# Fitting an antibody to the chromophore lyase CpcT

A lysine sits amid a stretch of strands, its long, positively charged side chain sharing the surface with glutamates, arginines and hydrophobic residues. This is our site on the chromophore lyase CpcT/CpeT of Paulinella chromatophora, and our binder is an antibody Fv. All structures and changes in binding here are computed, not measured.

Target: MSASLSQLVHQLSARFNNQQQAFDNPPLYAHIVVNCRPLVHLLPGSLLIEQSYAMDPLKPYRIRVLRAQTRDEKLIIFSYSLSDEQKYWGSVYEPERMLKIEEKDLQAIEGCNYIVRKKNSNFIGEVEPGCRCLVDRKGVTTYIVSKFELTNKGEMRTLDRGHNPVTHEQLWGSLGGVFEFNRTTDFSKEIPYDWIEEWKK

Starting antibody: VH: QVQLVQSGSELKKPGASVKVSCKASGYTFTSYDMNWVRQAPGQGLEWMGWINPRTGDTTYAQGFTGRFVFSLDTSVSTAYLQISSLKAEDTAVYYCAREFWTGYEDFDYWGQGTLVTVSS VL: DIQLTQSPSFLSASVGDRVTITCRASQGIDYYLAWYQQKPGKAPKLLIYDASTLQSGVPSRFSGSGSGTEFTLTISSLQPEDFATYYCQQYNNWPTFGGGTKVEIK

Modelled complex:
């Protein structure tokens, strides 16, 4: 389990880009950049994630802190929002600004953690069950169905959909396709050695 | 709308071969694994395995590792099940089923089924 | 392989009845369980996944609960179109199906 946690954090620690997909399918897929980078001064497994359109990389449409841990023999990625999110936009490009994020700035997002499994050398994850990860979009509250796959070759595939909490009707997100990302920058060398040592215990 | 349309019923003699097709539409074919499920007359459902349409990789359940072959043609978004050296016990309805997400074998869309009857 | 035992195998009920079907796994499967409805001559239809999440387009009278080894499908007020065979299926490991529960008109 500890080896899988270290591998998960290593594989998450990257910049991902779906440029090939967006280039090959311009009317169907927006060009997205996902940055996921270690917060080396925080608890082990902490990552800053910023998701943005490629043309506006300093204005992410989602910024979160993730914390990968083992709980009850399961891999779990805990999700945190940041107090005053806009203050931290673009920090993933500026390590000195990332260092200003403190534990007190994190607020757990109930129902939005990812349950992660390792299958066939890939990590697959989904938001925990219970339909409790709520997001407002254009004045409508939805619960999120969110899934990802990380391959040992640096690929990441993601699916995000919003559903009516009462009828379970899908209200937004992909009906048939997924976003397909390639690893474009490796941040795994930034992972502190003492995190790795802590996971061995 | 997501649709899986299978080829029609087949009547075969023991020792013959059959190839069942499953044509997908309404979604990106390469984004979801294709599964095959067997249902013998009056019996329950039995998972046979899956094929990854991005890579061509296959996994066969115990008992399906010999005469059963999955294949696909991504240019026409079609998956195939071929059964060789047919036996009477292969008489069943064969379903294709889409896996919602790679590694989550809950099947959100199914083909209508193809009855394969093997009798002398 | 993880074996699923459904009970009852047969259930006779009237329109409007509350129906409960159980599925027991031979080992822990966390929440990786789906429920399907199958009518004669038709393909199975996914009702519930991840033990309790209702599939889009499925009526709210259907609900699922449970985790680990014990799971329940409930139909709160049985309708004429609900007479069918119901299957549970786990996907914690290689997929396996329960033996089915046939719901018939009383």
């Amino acid at each position: 389990m500890s080896a899988s946690l270290s591998q998960l954090v290593h594989q998450l620690s990257a910049r991902f880009n779906n440029q090939q997909q967006a280039f090959d399918n311009p009317p169907l897929y927006a060009h997205i950049v996902v940055n996921c980078r270690p917060l080396v001064h925080l608890l082990p497994g902490s990552l800053l994630i910023e998701q943005s359109y490629a043309m506006d990389p300093l204005k992410p449409y989602r910024i979160r802190v993730l914390r990968a841990q083992t709980r009850d023999e399961k891999l779990i990625i805990f999700s945190y929002s940041l107090s005053d999110e806009q203050k931290y936009w673009g920090s993933v490009y500026e390590p000195e600004r990332m260092l200003k994020i403190e534990e007190k700035d994190l607020q757990a997002i109930e129902g939005c953690n990812y349950i992660v499994r390792k299958k066939n050398s890939n990590f697959i994850g989904e938001v925990e069950p219970g339909c409790r990860c709520l997001v407002d979009r254009k004045g409508v509250t939805t619960y999120i169905v969110s899934k990802f796959e990380l391959t040992n070759k640096g690929e990441m595939r993601t699916l995000d959909r919003g559903h009516n909490p009462v009828t379970h009707e899908q209200l937004w997100g992909s009906l048939g396709g997924v976003f397909e990302f390639n690893r474009t920058t490796d941040f795994s060398k930034e992972i502190p050695y003492d995190w790795i040592e802590e996971w061995k215990k | 709308q997501v649709q899986l349309v299978q080829s029609g019923s087949e009547l075969k003699k023991p020792g013959a071969s059959v190839k069942v097709s499953c044509k997908a539409s309404g979604y990106t074919f390469t984004s979801y694994d294709m599964n095959w499920v067997r249902q013998a007359p009056g019996q329950g459902l039995e998972w046979m395995g899956w094929i990854n349409p991005r890579t061509g990789d296959t996994t066969y359940a115990q008992g399906f590792t010999g005469r059963f072959v999955f294949s696909l043609d991504t240019s026409v978004s079609t998956a195939y099940l071929q059964i060789s050296s047919l036996k009477a016990e292969d008489t069943a309805v064969y379903y294709c089923a889409r896996e919602f997400w790679t590694g989550y074998e809950d099947f959100d869309y199914w083909g209508q089924g193809t009855l394969v009857t093997v009798s002398s | 392989d993880i074996q699923l035992t459904q009970s009852p195998s047969f259930l006779s009920a009237s329109v409007g009845d509350r129906v409960t079907i159980t599925c027991r796994a031979s080992q822990g499967i966390d929440y990786y369980l789906a429920w399907y409805q199958q009518k004669p001559g038709k393909a199975p239809k996914l009702l519930i996944y991840d033990a309790s999440t209702l599939q889009s387009g499925v009526p709210s009278r259907f609900s699922g609960s449970g985790s680990g080894t014990e799971f329940t499908l409930t139909i709160s007020s049985l309708q004429p179109e609900d007479f069918a065979t119901y299957y549970c299926q786990q996907y914690n490991n290689w997929p396996t199906f329960g033996g089915g529960t046939k719901v018939e008109i009383k």

H: and L: mark the antibody's heavy and light chains, and target residues have no prefix. Numbering is sequential along each chain. Each round mutates the parent, the best design so far.

## Round 1: lysine in place of H:Trp101, tyrosine in place of L:Asp30

Does this pair of mutations strengthen or weaken the complex?

Prediction: It weakens it greatly, and the parent stays.

In the parent, H:Trp101 of CDR-H3 lies across Lys147, Phe148, Glu149 and Arg157, while L:Asp30 of CDR-L1 forms a salt bridge with Lys74. The mutant cannot be placed reliably. Trading a broad ring for a positive charge near basic residues is plausibly costly, but we cannot separate the mutations.

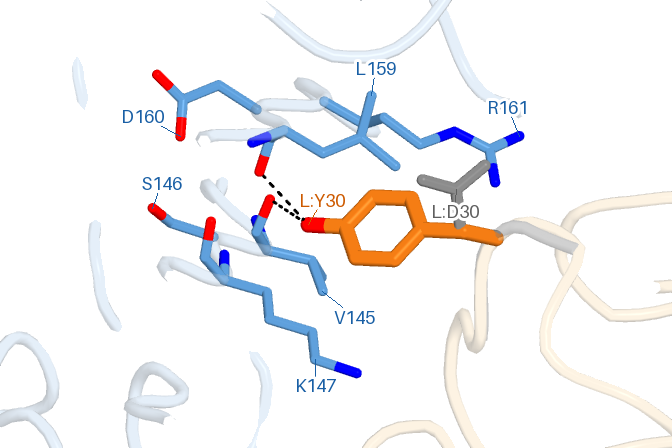
Tyrosine (orange) in place of L:Asp30 (gray), with the old binder laid onto the new pose and target residues including Lys147, Leu159 and Arg161 in blue. Each close-up shows one of several predicted models, with close polar atoms joined by dashes; the text goes by what most predictions agree on, which may be fewer bonds.

## Round 2: serine in place of H:Thr102, tyrosine in place of L:Asp50

Should this variant bind worse than the parent?

Prediction: No, it should bind better, and it becomes the parent.

L:Asp50 in CDR-L2 holds its negative charge near Glu126. Tyrosine instead rests on Glu126, Glu128 and Pro129 and hydrogen-bonds to the Val127 backbone. H:Thr102 only grazes the target, and serine makes no lasting contact. Replacing repulsion with packing is the likelier explanation, though neither mutation is tested alone.

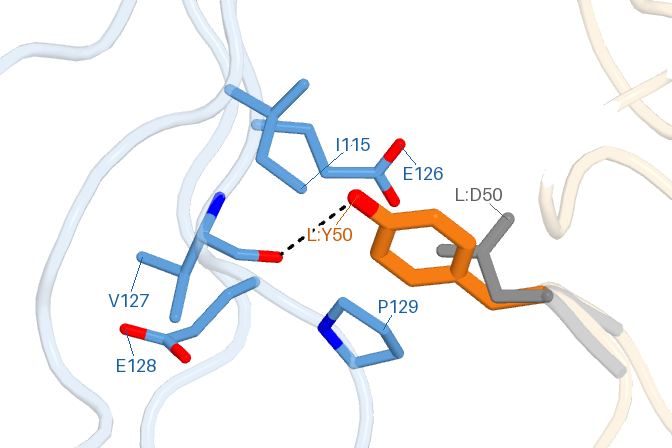
Tyrosine in place of L:Asp50, with Glu126, Val127, Glu128 and Pro129.

## Round 3: serine in place of L:Leu54

In the model, does serine here tighten or loosen the complex?

Prediction: Neither appreciably, so leucine stays.

Both residues touch His168 from CDR-L2, and serine adds a hydrogen bond through its backbone. This contact apparently does not need a large hydrophobic side chain.

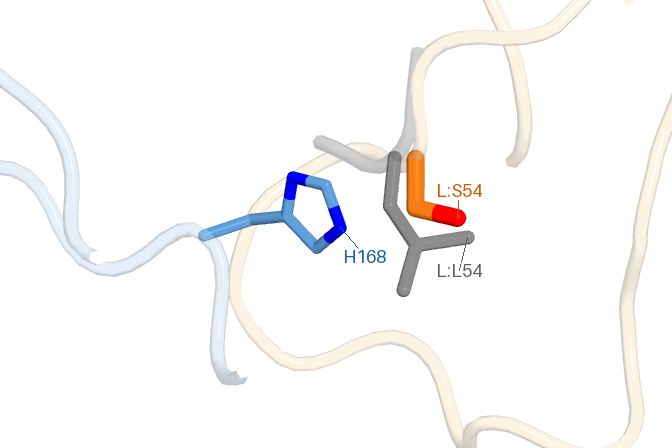
Serine in place of L:Leu54, with His168.

## Round 4: tryptophan in place of H:Phe100, phenylalanine in place of H:Trp101

Does exchanging these rings strengthen or weaken the complex?

Prediction: It weakens it, and neither mutation is kept.

H:Phe100 nestles against Lys147, Arg157, Leu159 and Val178, its backbone hydrogen-bonded to Arg157. Tryptophan retains only Lys147 and Leu159. The binder shifts, and H:Phe101 takes up Arg157 and Val178, leaving Gly125 and Glu126. Aromatic rings, it seems, are not interchangeable here.

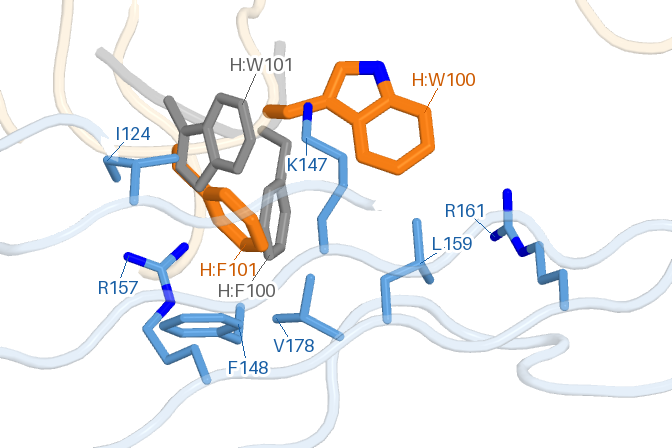
Tryptophan in place of H:Phe100 and phenylalanine in place of H:Trp101, with Lys147, Arg157 and Leu159.

## Round 5: tryptophan in place of H:Phe100, phenylalanine in place of H:Trp101, isoleucine in place of L:Thr53

Should we expect this combination to bind worse than the parent?

Prediction: Yes, far worse. The parent stands.

Again the pose moves and H:Trp100 lacks the Arg157 and Val178 contacts. In CDR-L2, threonine touches Cys131, whereas isoleucine meets Val145. Comparison with round 4 suggests that isoleucine adds a penalty, at least alongside the exchanged rings.

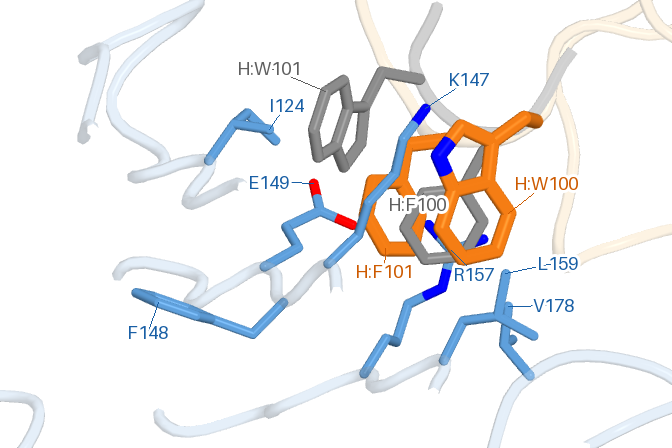
Tryptophan in place of H:Phe100 and phenylalanine in place of H:Trp101, with Lys147, Glu149 and Val178.

## Round 6: aspartate in place of H:Phe100

Does aspartate tighten or loosen the modelled complex?

Prediction: It loosens it severely, so phenylalanine remains.

No dependable pose emerges. An acid might look suited to Lys147 and Arg157, but their long hydrocarbon stems, together with Leu159 and Val178, probably offer a better surface for a ring.

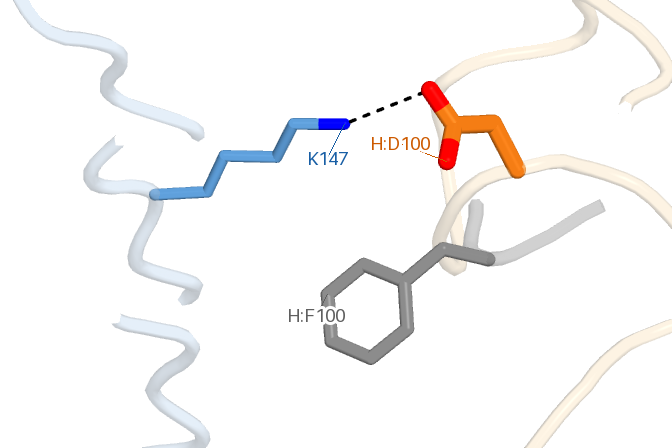
Aspartate in place of H:Phe100, with Lys147 and the old binder laid onto the new pose.

## Round 7: glycine in place of H:Glu99

Does glycine strengthen or weaken the complex?

Prediction: It strengthens it and is carried forward.

Neither residue touches the target steadily, although the L:Asn92 backbone gains a hydrogen bond to Arg117. Local contacts do not explain the result; glycine may let CDR-H3 settle differently.

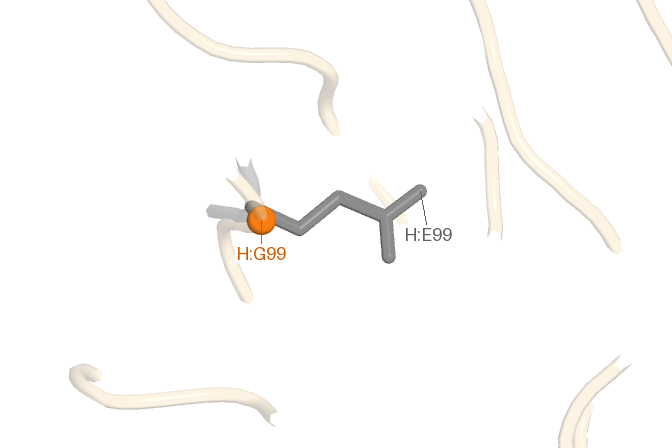
Glycine in place of H:Glu99, with no target residue near enough to draw.

## Round 8: tyrosine in place of H:Trp101, alanine in place of H:Ser102, glutamate in place of H:Asp106

Should this altered CDR-H3 bind worse than the parent's?

Prediction: No, better, and all three mutations are kept.

Tryptophan leans on Ile124, Gly125, Glu126 and Lys147. Tyrosine keeps Ile124, meets Glu149 and hydrogen-bonds to Asn122 and the Lys119 backbone. H:Asp106 hardly reaches Lys147, but the longer glutamate forms a salt bridge. Alanine, like serine, has no stable contact. Both the hydroxyl and the added reach may help.

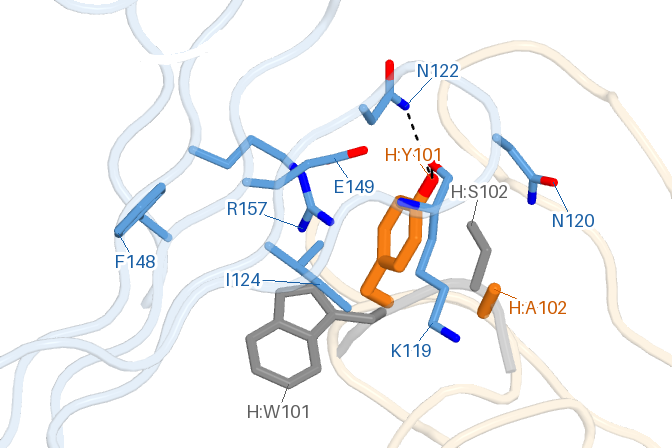
Tyrosine in place of H:Trp101 and alanine in place of H:Ser102, with Lys119, Asn122 and Ile124.

## Round 9: tyrosine in place of L:Thr53

In the model, does this ring tighten or loosen the complex?

Prediction: It loosens it, and threonine stays.

Tyrosine keeps threonine's Cys131 contact, adds Pro129 and Val145, and hydrogen-bonds to the Glu128 and Cys131 backbones. Elsewhere, however, L:Tyr50 leaves Glu128, H:Thr28 loses its hydrogen bond to Tyr29, and H:Arg98 approaches the similarly charged Arg161. These costs may outweigh the local gains.

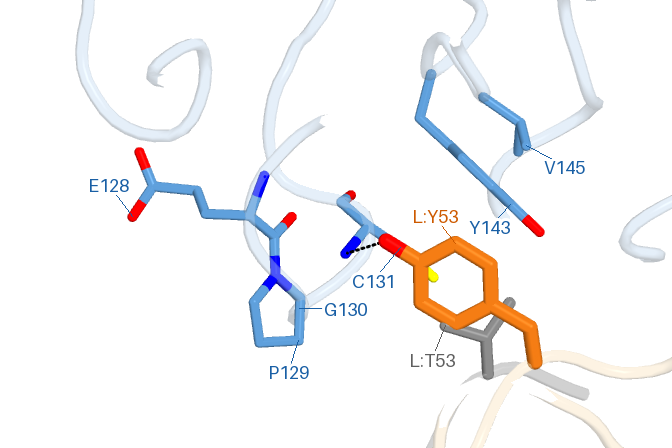
Tyrosine in place of L:Thr53, with Glu128, Pro129, Cys131 and Val145.

## Round 10: glycine in place of H:Ala102, tyrosine in place of H:Glu105

Do these CDR-H3 mutations strengthen or weaken the complex?

Prediction: They strengthen it slightly, giving a new parent.

H:Glu105 forms a salt bridge with Lys147. Tyrosine instead covers Ile124, Glu126 and Lys147 and hydrogen-bonds to the Gly125 backbone. Neither alanine nor glycine engages the target steadily. The lost bridge, and H:Glu106 now lying near Glu126, may limit the gain.

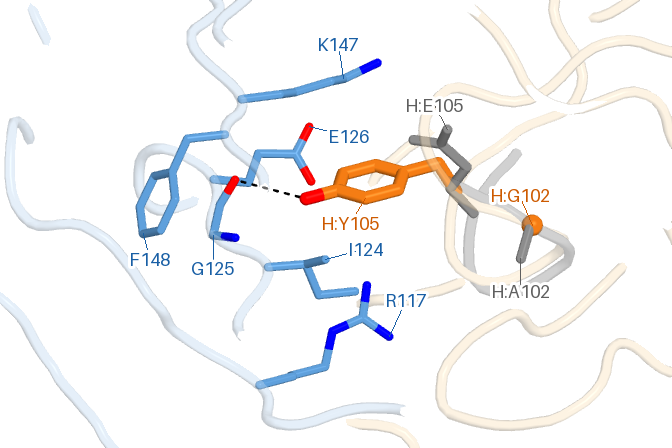
Tyrosine in place of H:Glu105 and glycine in place of H:Ala102, with Ile124, Gly125, Glu126 and Lys147.

## Round 11: tryptophan in place of H:Phe100, phenylalanine in place of H:Tyr101, glutamate in place of H:Tyr105

Would you expect this variant to bind worse than the parent?

Prediction: Yes, worse, so it is set aside.

Tryptophan gains Arg161 but gives up Phe148, Arg157 and Val178. H:Phe101 moves onto that vacated patch, without tyrosine's hydrogen bonds to Lys119 and Asn122. Glutamate trades ring packing for the Lys147 salt bridge. Any of these could contribute.

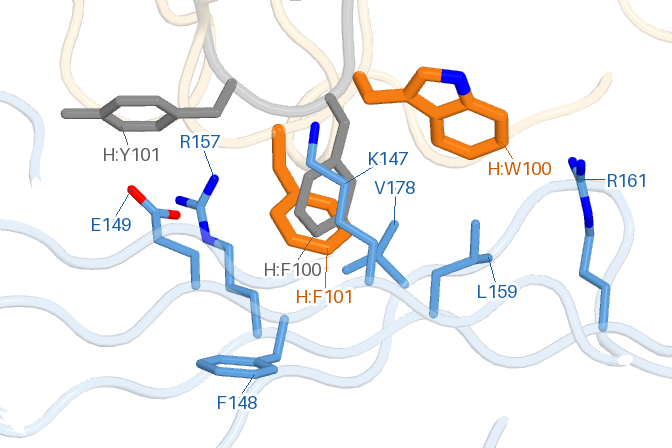
Tryptophan in place of H:Phe100 and phenylalanine in place of H:Tyr101, with Lys147, Arg157 and Arg161.

## Round 12: arginine in place of L:Thr53, glutamate in place of L:Gln55, histidine in place of L:Trp94

Do these mutations tighten or loosen the modelled complex?

Prediction: Neither; it is about the same, and the parent remains.

Arginine keeps Cys131, reaches Tyr143 and Val145, and forms a salt bridge with Glu126. The other mutated positions lack steady contacts before and after. Meanwhile H:Phe100 loses Leu159 and H:Tyr104 loses Ile124, perhaps cancelling the benefit.

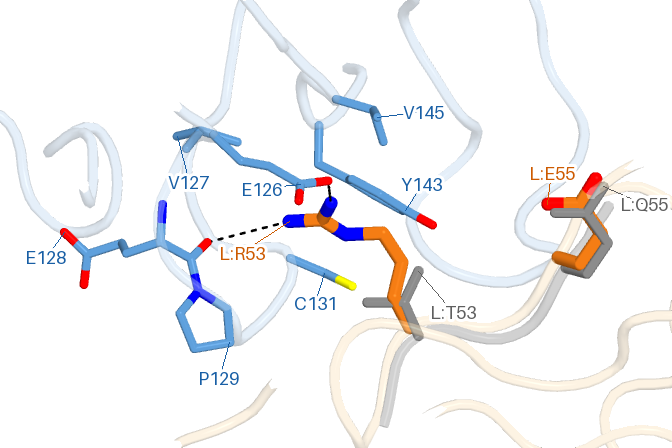
Arginine in place of L:Thr53 and glutamate in place of L:Gln55, with Glu126, Cys131 and Tyr143.

## Round 13: tryptophan in place of H:Phe100, arginine in place of L:Thr53, histidine in place of L:Trp94

Does this set strengthen or weaken the complex?

Prediction: It weakens it, and nothing is carried forward.

Here tryptophan preserves phenylalanine's contacts and adds Thr158. Arginine pairs with Glu126 but leaves Cys131, and L:His94 has no lasting contact. Elsewhere, H:Thr28 loses Tyr29 and H:Tyr32 loses Val178. Round 12 casts suspicion on the bulkier H:Trp100, without isolating it.

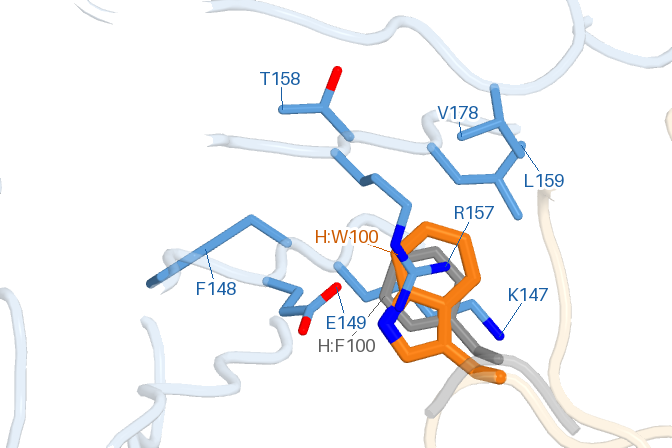
Tryptophan in place of H:Phe100, with Lys147, Arg157, Thr158 and Val178.

## Round 14: glutamate in place of L:Asp30

Should the variant with the longer acid bind worse than the parent?

Prediction: No, about the same. Aspartate stays.

The Lys74 salt bridge gives way to glancing contact with Lys74 and Ile115, while H:Tyr27 and H:Tyr32 settle against Gly176. Perhaps the bridge contributes little, or the new packing compensates.

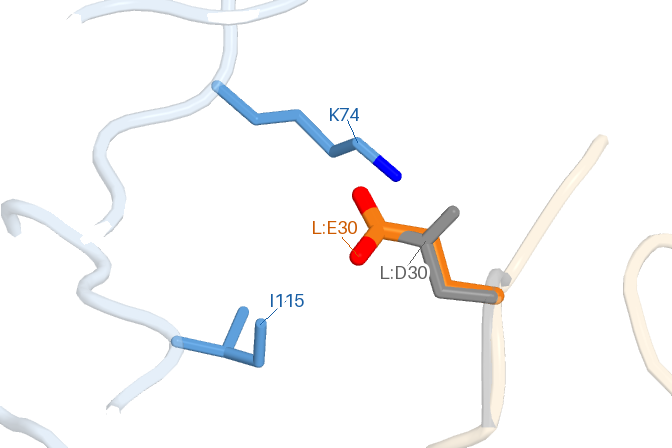
Glutamate in place of L:Asp30, with Lys74 and Ile115.

## What this target wants

The best design comes from round 10 and is predicted to bind far better than the start. It carries H:Gly99, H:Tyr101, H:Gly102, H:Tyr105, H:Glu106 and L:Tyr50.

Final antibody: VH: QVQLVQSGSELKKPGASVKVSCKASGYTFTSYDMNWVRQAPGQGLEWMGWINPRTGDTTYAQGFTGRFVFSLDTSVSTAYLQISSLKAEDTAVYYCARGFYGGYYEFDYWGQGTLVTVSS VL: DIQLTQSPSFLSASVGDRVTITCRASQGIDYYLAWYQQKPGKAPKLLIYYASTLQSGVPSRFSGSGSGTEFTLTISSLQPEDFATYYCQQYNNWPTFGGGTKVEIK

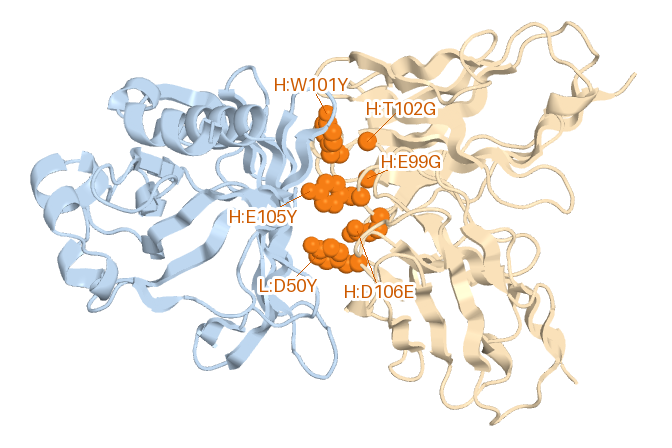
The final complex, with the target pale blue, the binder pale orange and side chains that differ from the start as orange spheres.

The predictions favor an aromatic CDR-H3 around Lys147. H:Phe100 fits the Arg157, Leu159 and Val178 patch, H:Tyr101 offers a hydroxyl near Lys119 and Asn122, and H:Tyr105 covers Ile124 and Glu126, while the long acid H:Glu106 reaches Lys147 itself. They also favor the neutral ring of L:Tyr50 over an acid beside Glu126, and the flexible H:Gly99. Of the retained mutations, only that glycine is tested alone.

The predictions argue against aspartate in place of H:Phe100 and against tyrosine or isoleucine in place of L:Thr53. Every combination containing H:Trp100, H:Phe101 or H:Lys101 also fares worse in the model, whereas L:Leu54 and L:Asp30 tolerate the replacements tried. Weigh each new contact against what it disturbs elsewhere.